The starting design is a 93-residue minibinder, mostly helical, that lays its one short strand alongside a strand of its target, an immunity protein 35 domain-containing protein from Pseudonocardiaceae.

Target sequence: MIRVYQPWPTPVRAACYTEPAVLPEIDAWVDRLREQGLVPPDVDFVIRDGGGGPVGVLDDHEGEHELHPAGFLVFGRGKLRVLDESAFFGQYHDPAREEI

Starting design: RRRRLLEELRAIAEALKRSSPHPEAYEEDIQLVDELLDDVEHGRSGAVPHLFVPKNPPPNIADRLINIIIALFNRGEDDEAEEYLERLKRELQ

Predicted complex (target, then binder):
């Protein structure tokens, strides 16, 4: 018998790249996380000209992870991740849309 | 108004954490409420980031209500957030 244990589900903070003007706000958010010691100090977020418009790049110990339009930068359990739109909504939802 | 309501929510989350066999969820909730209180203090309007939850939320109605309240404050829906806060208080009586 295979048994899967899940930790207590916890919320995440996430920012969607909806338009280029959001990228500086995402950058400021990453700066705050780093200053507060919530992510390792070598984690960086930069905005790069991608030829078709600006692209966010999360640079961590595993390499560079590109944040493209409609994608999400996700913070949870001390870690930043980049997820595309379909991967993000496969795992999470907006609680403000929940009926109880 | 928002500060008072967030402080009430924080107090509820602290009380629930003390009585829960699973305090980890309430610790996250308290951190999120503290971030919202910091946003109020610094005049930030919360364009980035927003709160999201796993698709399989905990079955505990209090936890679910807390998440909804946080997300509504996060989006500036203070009247609706207050309605859910009053519901949370009733669930805990």
């Amino acid at each position: 018998m295979i048994r899967v244990y899940q930790p207590w589900p916890t919320p995440v903070r996430a920012a969607c790249y909806t338009e280029p003007a959001v990228l500086p706000e995402i950058d400021a958010w990453v700066d705050r996380l780093r200053e507060q010691g919530l992510v390792p100090p070598d984690v960086d977020f930069v905005i790069r000209d991608g030829g078709g418009g600006p692209v966010g790049v999360l640079d961590d110990h595993e390499g560079e992870h590109e944040l493209h339009p409609a994608g999400f930068l996700v913070f949870g359990r001390g870690k930043l991740r980049v997820l595309d739109e379909s991967a993000f909504f496969g795992q999470y939802h907006d609680p403000a849309r929940e009926e109880i | 108004r928002r500060r008072r309501l967030l402080e009430e929510l924080r107090a509820i989350a602290e009380a629930l954490k003390r009585s829960s066999p699973h305090p980890e969820a309430y610790e996250e909730d308290i951190q999120l409420v503290d971030e919202l209180l910091d946003d109020v203090e610094h005049g930030r309007s919360g364009a980035v980031p927003h709160l999201f939850v796993p698709k399989n939320p905990p079955p505990n109605i209090a936890d679910r209500l807390i998440n909804i309240i946080i997300a509504l404050f996060n989006r500036g829906e203070d009247d609706e957030a207050e309605e859910y806060l009053e519901r949370l208080k009733r669930e805990l009586q």

Binder H50 and F52 make backbone hydrogen bonds with target A14 and V12, and the loops on either side of the binder's strand extend the interface. The binder's second helix lies against target W8, T10, P11 and R13, while its third faces the target's tail, from D94 to I100. Every structure and binding effect described here comes from a computer model's assessment of the interface, with nothing measured.

Each trial makes one mutation in the reference, meaning the best design so far.

## Trial 1: L65→V

Binder L65, in the third helix, rests against target I100. With valine in its place, predicted binding is essentially unchanged, and the starting design remains the reference. The shorter side chain has no steady target contact, and binder I61 also loses I100. Other binder residues still touch I100, which may make these contacts dispensable.

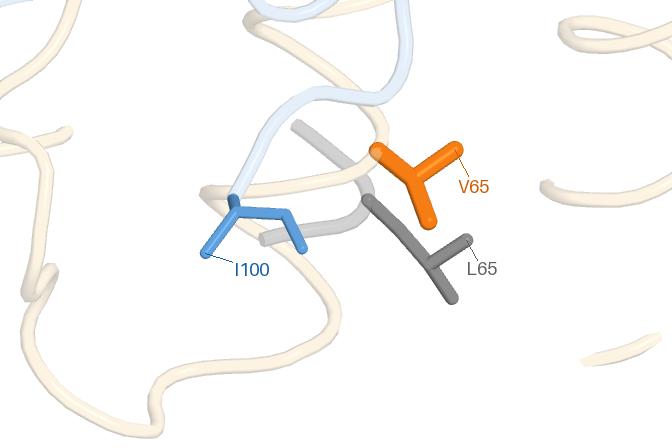
L65→V beside target I100, with the old side chain in gray, the new one in orange and target residues in blue. Throughout, dashed lines are the polar contacts of just the one model drawn; the discussion ignores those that don't recur across predictions.

## Trial 2: V53→F

In the loop after the strand, binder V53 touches target P11, H93 and P95 and makes a backbone hydrogen bond with H93. Phenylalanine is predicted to be tolerated, though it is not carried forward. It keeps the hydrogen bond and both proline contacts, suggesting that a larger nonpolar group can do the same job.

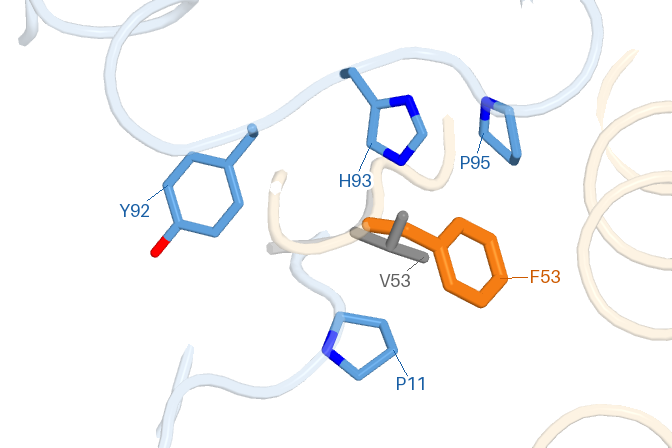
V53→F with target P11, Y92, H93 and P95.

## Trial 3: H50→V

Binder H50 pairs with target A14 through the backbone. The valine variant is inferior by the score and is set aside. The pairing survives, and elsewhere new contacts appear while binder R64 loses its salt bridge to target E98. That loss may matter, but nothing at position 50 itself explains the result.

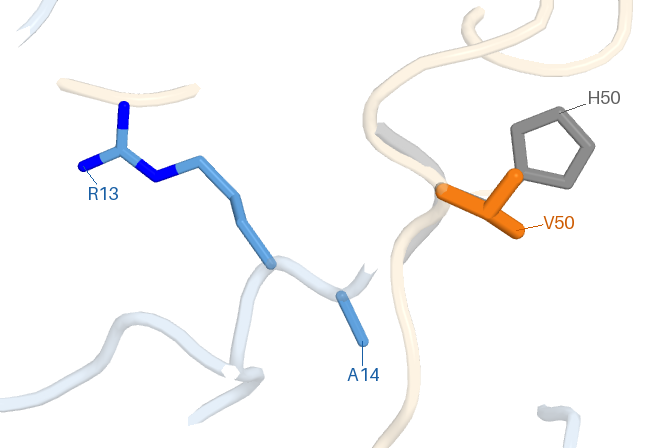
H50→V next to target R13 and A14.

## Trial 4: I68→K

Binder I68, in the third helix, makes nonpolar contact with target P95 and I100. With lysine, predicted binding is improved, and this variant becomes the reference. K68 keeps both contacts and adds hydrogen bonds to the backbone of target A96 and E98. Lysine probably suits the site because its carbon chain can stand in for isoleucine while its amino group reaches backbone carbonyls.

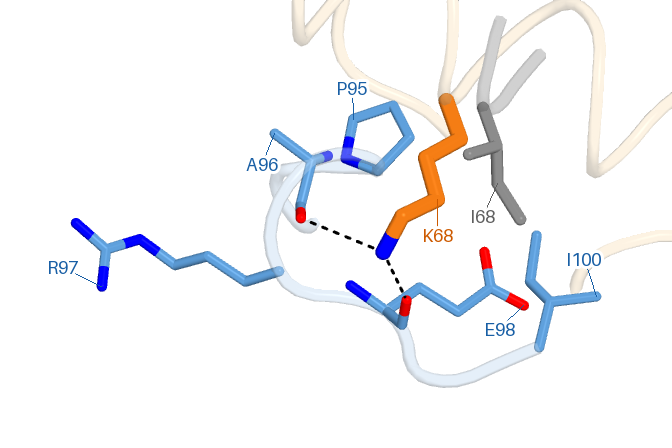
I68→K among target P95, A96, R97, E98 and I100.

## Trial 5: R64→V

One helical turn away, binder R64 forms a salt bridge with target E98 and leans on I100. The valine variant is predicted to bind more weakly than the new reference. V64 still touches I100 but cannot pair with E98, the likely cause of the decline. Binder K68 also shifts, trading its packing against target P95 for a hydrogen bond to that residue's backbone.

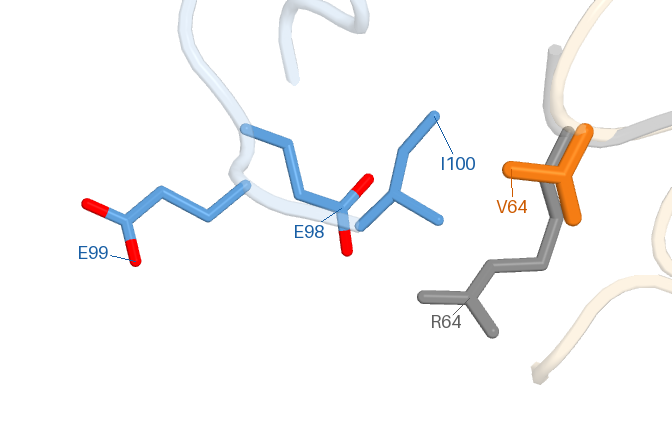
R64→V near target E98, E99 and I100.

## Trial 6: L51→Q

Binder L51 projects from the strand onto target P11. Glutamine here is predicted to be harmful, so leucine stays. Q51 still touches P11, which suggests that the difference lies in the quality of the contact: a polar amide is a poorer partner than leucine for a proline ring.

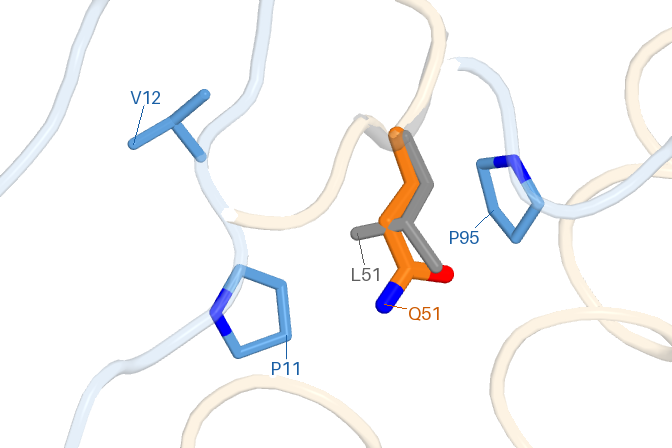
L51→Q with target P11, V12 and P95.

## Trial 7: H22→N

Binder H22, a loop residue, touches target W8 in the starting design but has no steady contact in the current reference. Asparagine is predicted to be harmless, and the reference stands. N22 finds no lasting partner either, as might be expected at the fringe of an interface.

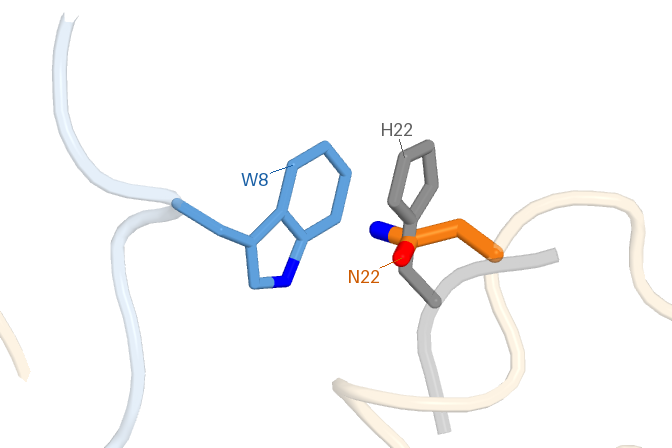
H22→N and target W8.

## Trial 8: V53→N

Binder V53, against target P11, H93 and P95, is now replaced by a polar residue of similar size. Predicted binding is reduced. N53 retains the backbone hydrogen bond and its contacts with H93 and P95, but loses P11. Since valine and phenylalanine both reach P11 and fare alike, nonpolar contact with that proline seems to matter more than exact size.

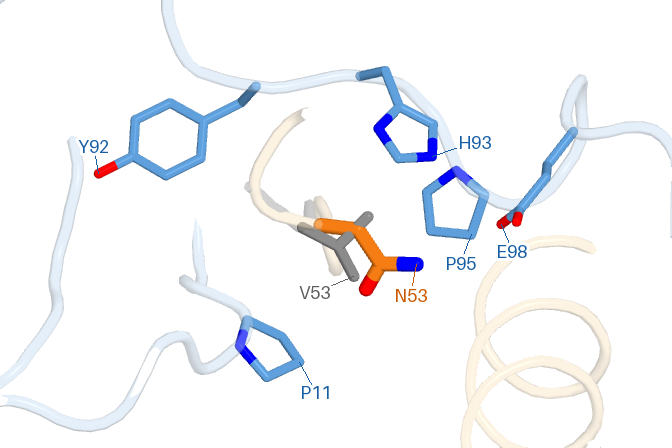
V53→N with target P11, Y92, H93, P95 and E98.

## Trial 9: V48→D

In the loop before the strand, binder V48 nestles among target A15, E25, I26 and W29. Aspartate is predicted to be severely damaging. D48 gives up all of these contacts and forms a salt bridge with target R32 instead. A charge is costly to bury in a largely nonpolar patch, and the new ion pair apparently falls well short of replacing the lost packing.

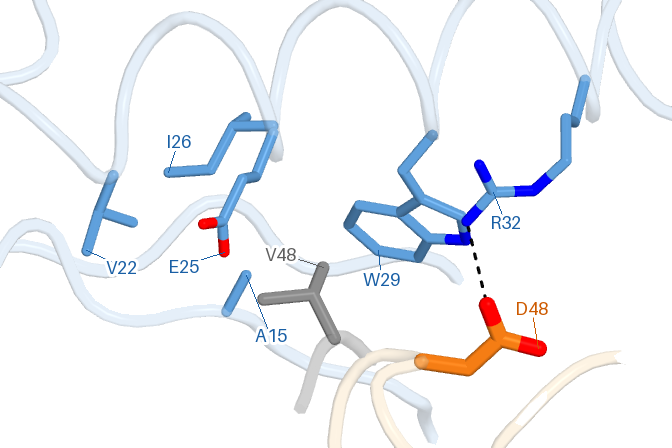
V48→D with target A15, V22, E25, I26, W29 and R32.

## Trial 10: F52→D

Binder F52 pairs its backbone with target V12 and sits among A14, F72, F88, H93 and D94. The aspartate variant is far inferior by the score. The backbone bond holds, but of the other partners only F88 and H93 remain. A small charged group probably leaves this partly aromatic pocket underfilled, and may also be repelled by target D94.

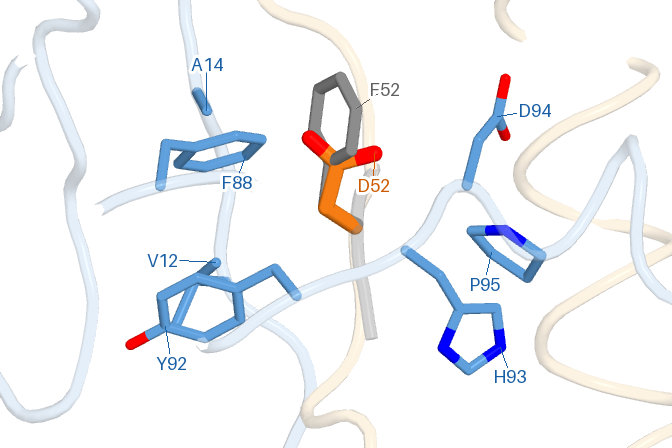
F52→D among target V12, A14, F88, H93 and D94.

## Trial 11: A71→K

Binder A71, in the third helix, lies against target P95 and A96. With lysine, the design is predicted to bind much more weakly. K71 keeps both contacts and even adds a salt bridge to target D94, but neighbouring binder L72 loses target A96. The long side chain may prevent the helix from seating closely, at a cost the salt bridge cannot repay.

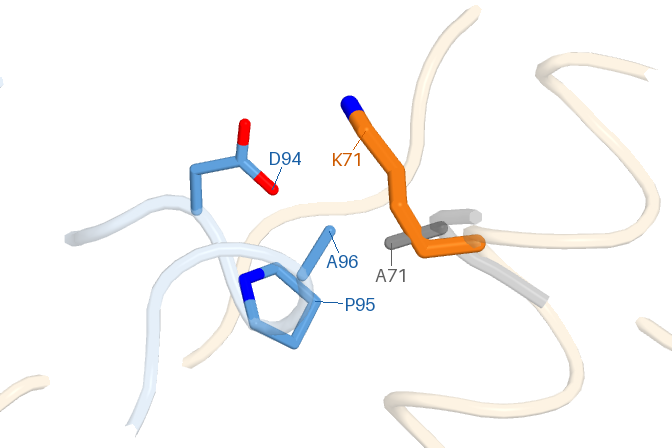
A71→K beside target D94, P95 and A96.

## Trial 12: R64→D

This mutation reverses the charge of binder R64, the partner of target E98 and I100. Predicted binding is reduced. D64 only grazes I100, the salt bridge is gone, and binder R87 loses its hydrogen bond to the I100 backbone. Valine and aspartate both forfeit the pairing with E98, which points to arginine's reach and positive charge as the useful features.

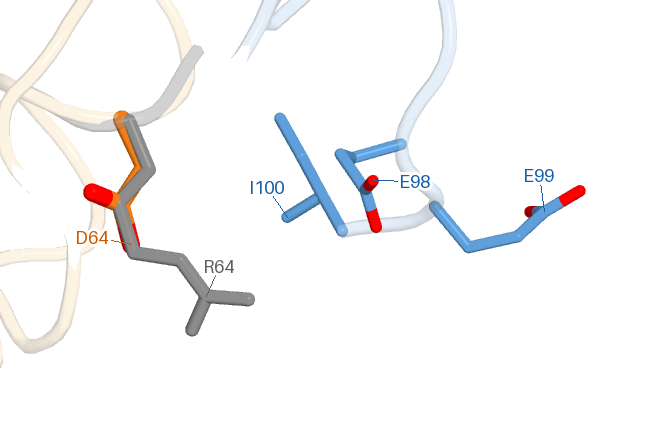
R64→D near target E98, E99 and I100.

## Trial 13: P58→A

Binder P58, in the loop leading to the third helix, has no consistent target contact in the reference. Alanine leaves predicted binding about the same and is not adopted. A58 merely brushes target P9, so neither side chain appears to contribute much.

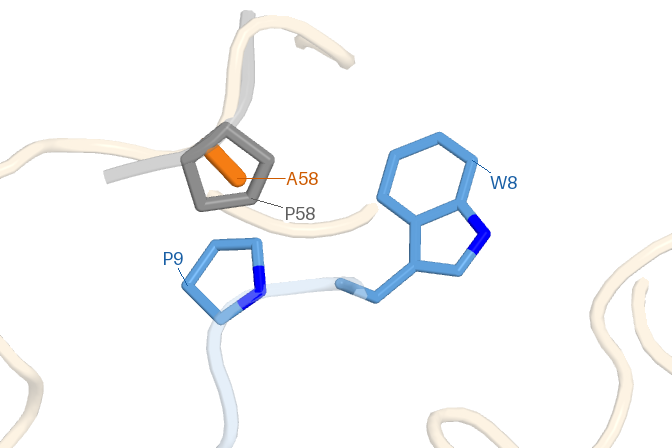
P58→A with target W8 and P9.

## Trial 14: A71→Y

Binder A71, facing target P95 and A96, next becomes an aromatic residue. The mutation is predicted to be very harmful. The model cannot place this variant on the target with confidence, so there are no new contacts to interpret. Taken with the lysine result, this suggests that the position has room only for a small side chain.

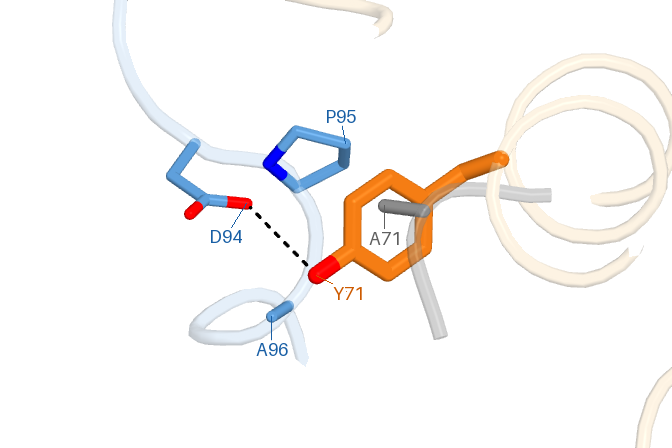
A71→Y with target D94, P95 and A96.

## Trial 15: N67→W

Binder N67, also in the third helix, touches target P95. The tryptophan variant is predicted to bind more tightly and becomes the reference, carrying both W67 and K68. W67 spans target P11 and P95, and binder P54 gains a backbone hydrogen bond to target H93. Aromatic rings stack well against prolines, so the gain plausibly comes from bridging these two separate stretches of the target.

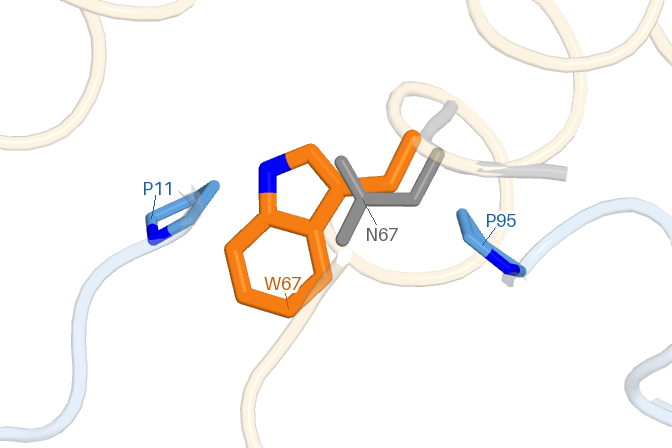
N67→W with target P11 and P95.

## Trial 16: N74→L

Farther along the same helix, binder N74 has no steady partner on the target. Leucine is predicted to be tolerated but is not kept. L74 makes no lasting contact either. Contacts elsewhere rearrange, notably around binder V48, with gains and losses that seem to cancel.

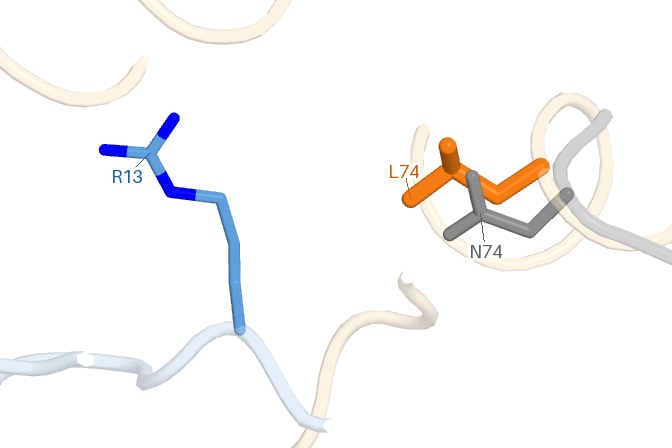
N74→L and target R13.

## Trial 17: D39→W

Binder D39, in the second helix, makes no stable contact with the target. With tryptophan, the design is inferior by the score, so aspartate stays. W39 does not engage the target either, while binder P54 loses its bond to target H93 and binder R64 slips off target I100. These distant changes offer no clear explanation.

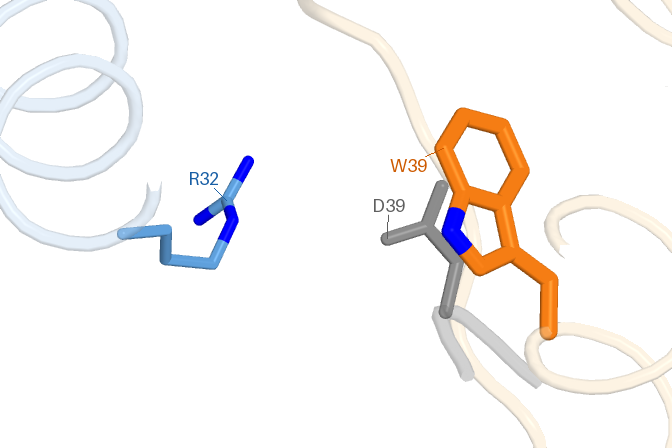
D39→W and target R32.

## Trial 18: L32→A

Binder L32, in the second helix, presses against target R13. Trimming it to alanine is predicted to be highly advantageous, and the variant becomes the reference. A32 still touches R13, binder H22 and A25 regain target W8, and binder E28 meets target P11. Binder V48 loses target W29, however, and binder P54 its bond to target H93. The smaller side chain probably lets the second helix settle more snugly along the target.

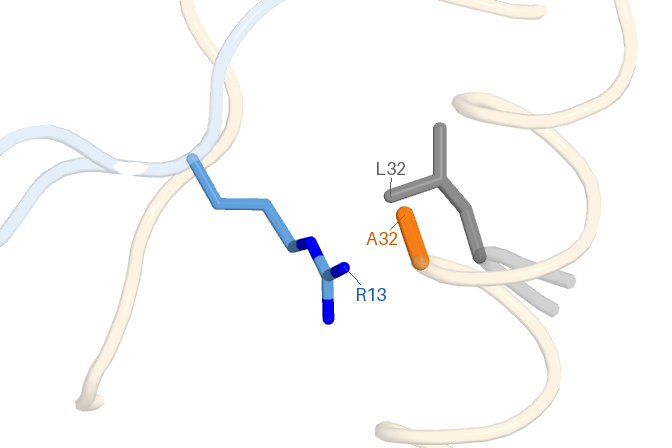
L32→A beside target R13.

## The resulting design

The best design overall combines I68→K, N67→W and L32→A, and is predicted to bind far more tightly than the start, with a confidently modelled interface.

Final design: RRRRLLEELRAIAEALKRSSPHPEAYEEDIQAVDELLDDVEHGRSGAVPHLFVPKNPPPNIADRLIWKIIALFNRGEDDEAEEYLERLKRELQ

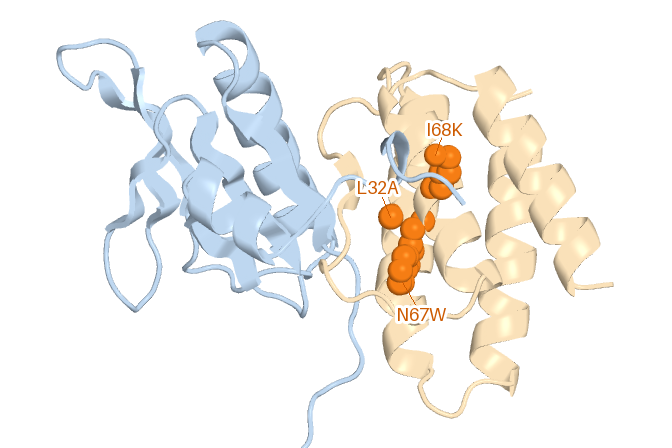
The whole final complex, with the target in pale blue, the binder in pale orange and the side chains that differ from the start as orange spheres.

## What this target wants from a binder

The predictions favor a short strand paired with target V12 and A14, with nonpolar side chains on and around it. Binder V48 meets the target helix bearing E25 and I26, F52 fills the pocket by target F72 and F88, and L51 covers target P11. Binder position 53 accepts valine or phenylalanine. The polar or charged replacements tried at these sites all reduce predicted binding, most sharply aspartate at 48 or 52. Histidine is preferred to valine at 50, for unclear reasons.

Along the target's tail, the model favors a large aromatic residue at binder position 67 to bridge target P11 and P95, lysine at 68 to reach the backbone of target A96 and E98, and arginine at 64 to pair with target E98.

Where the binder's helices approach the target at positions 32 and 71, the predictions favor alanine. They argue against adding bulk there, and against giving up close packing at 48 or 71 for the sake of a new salt bridge.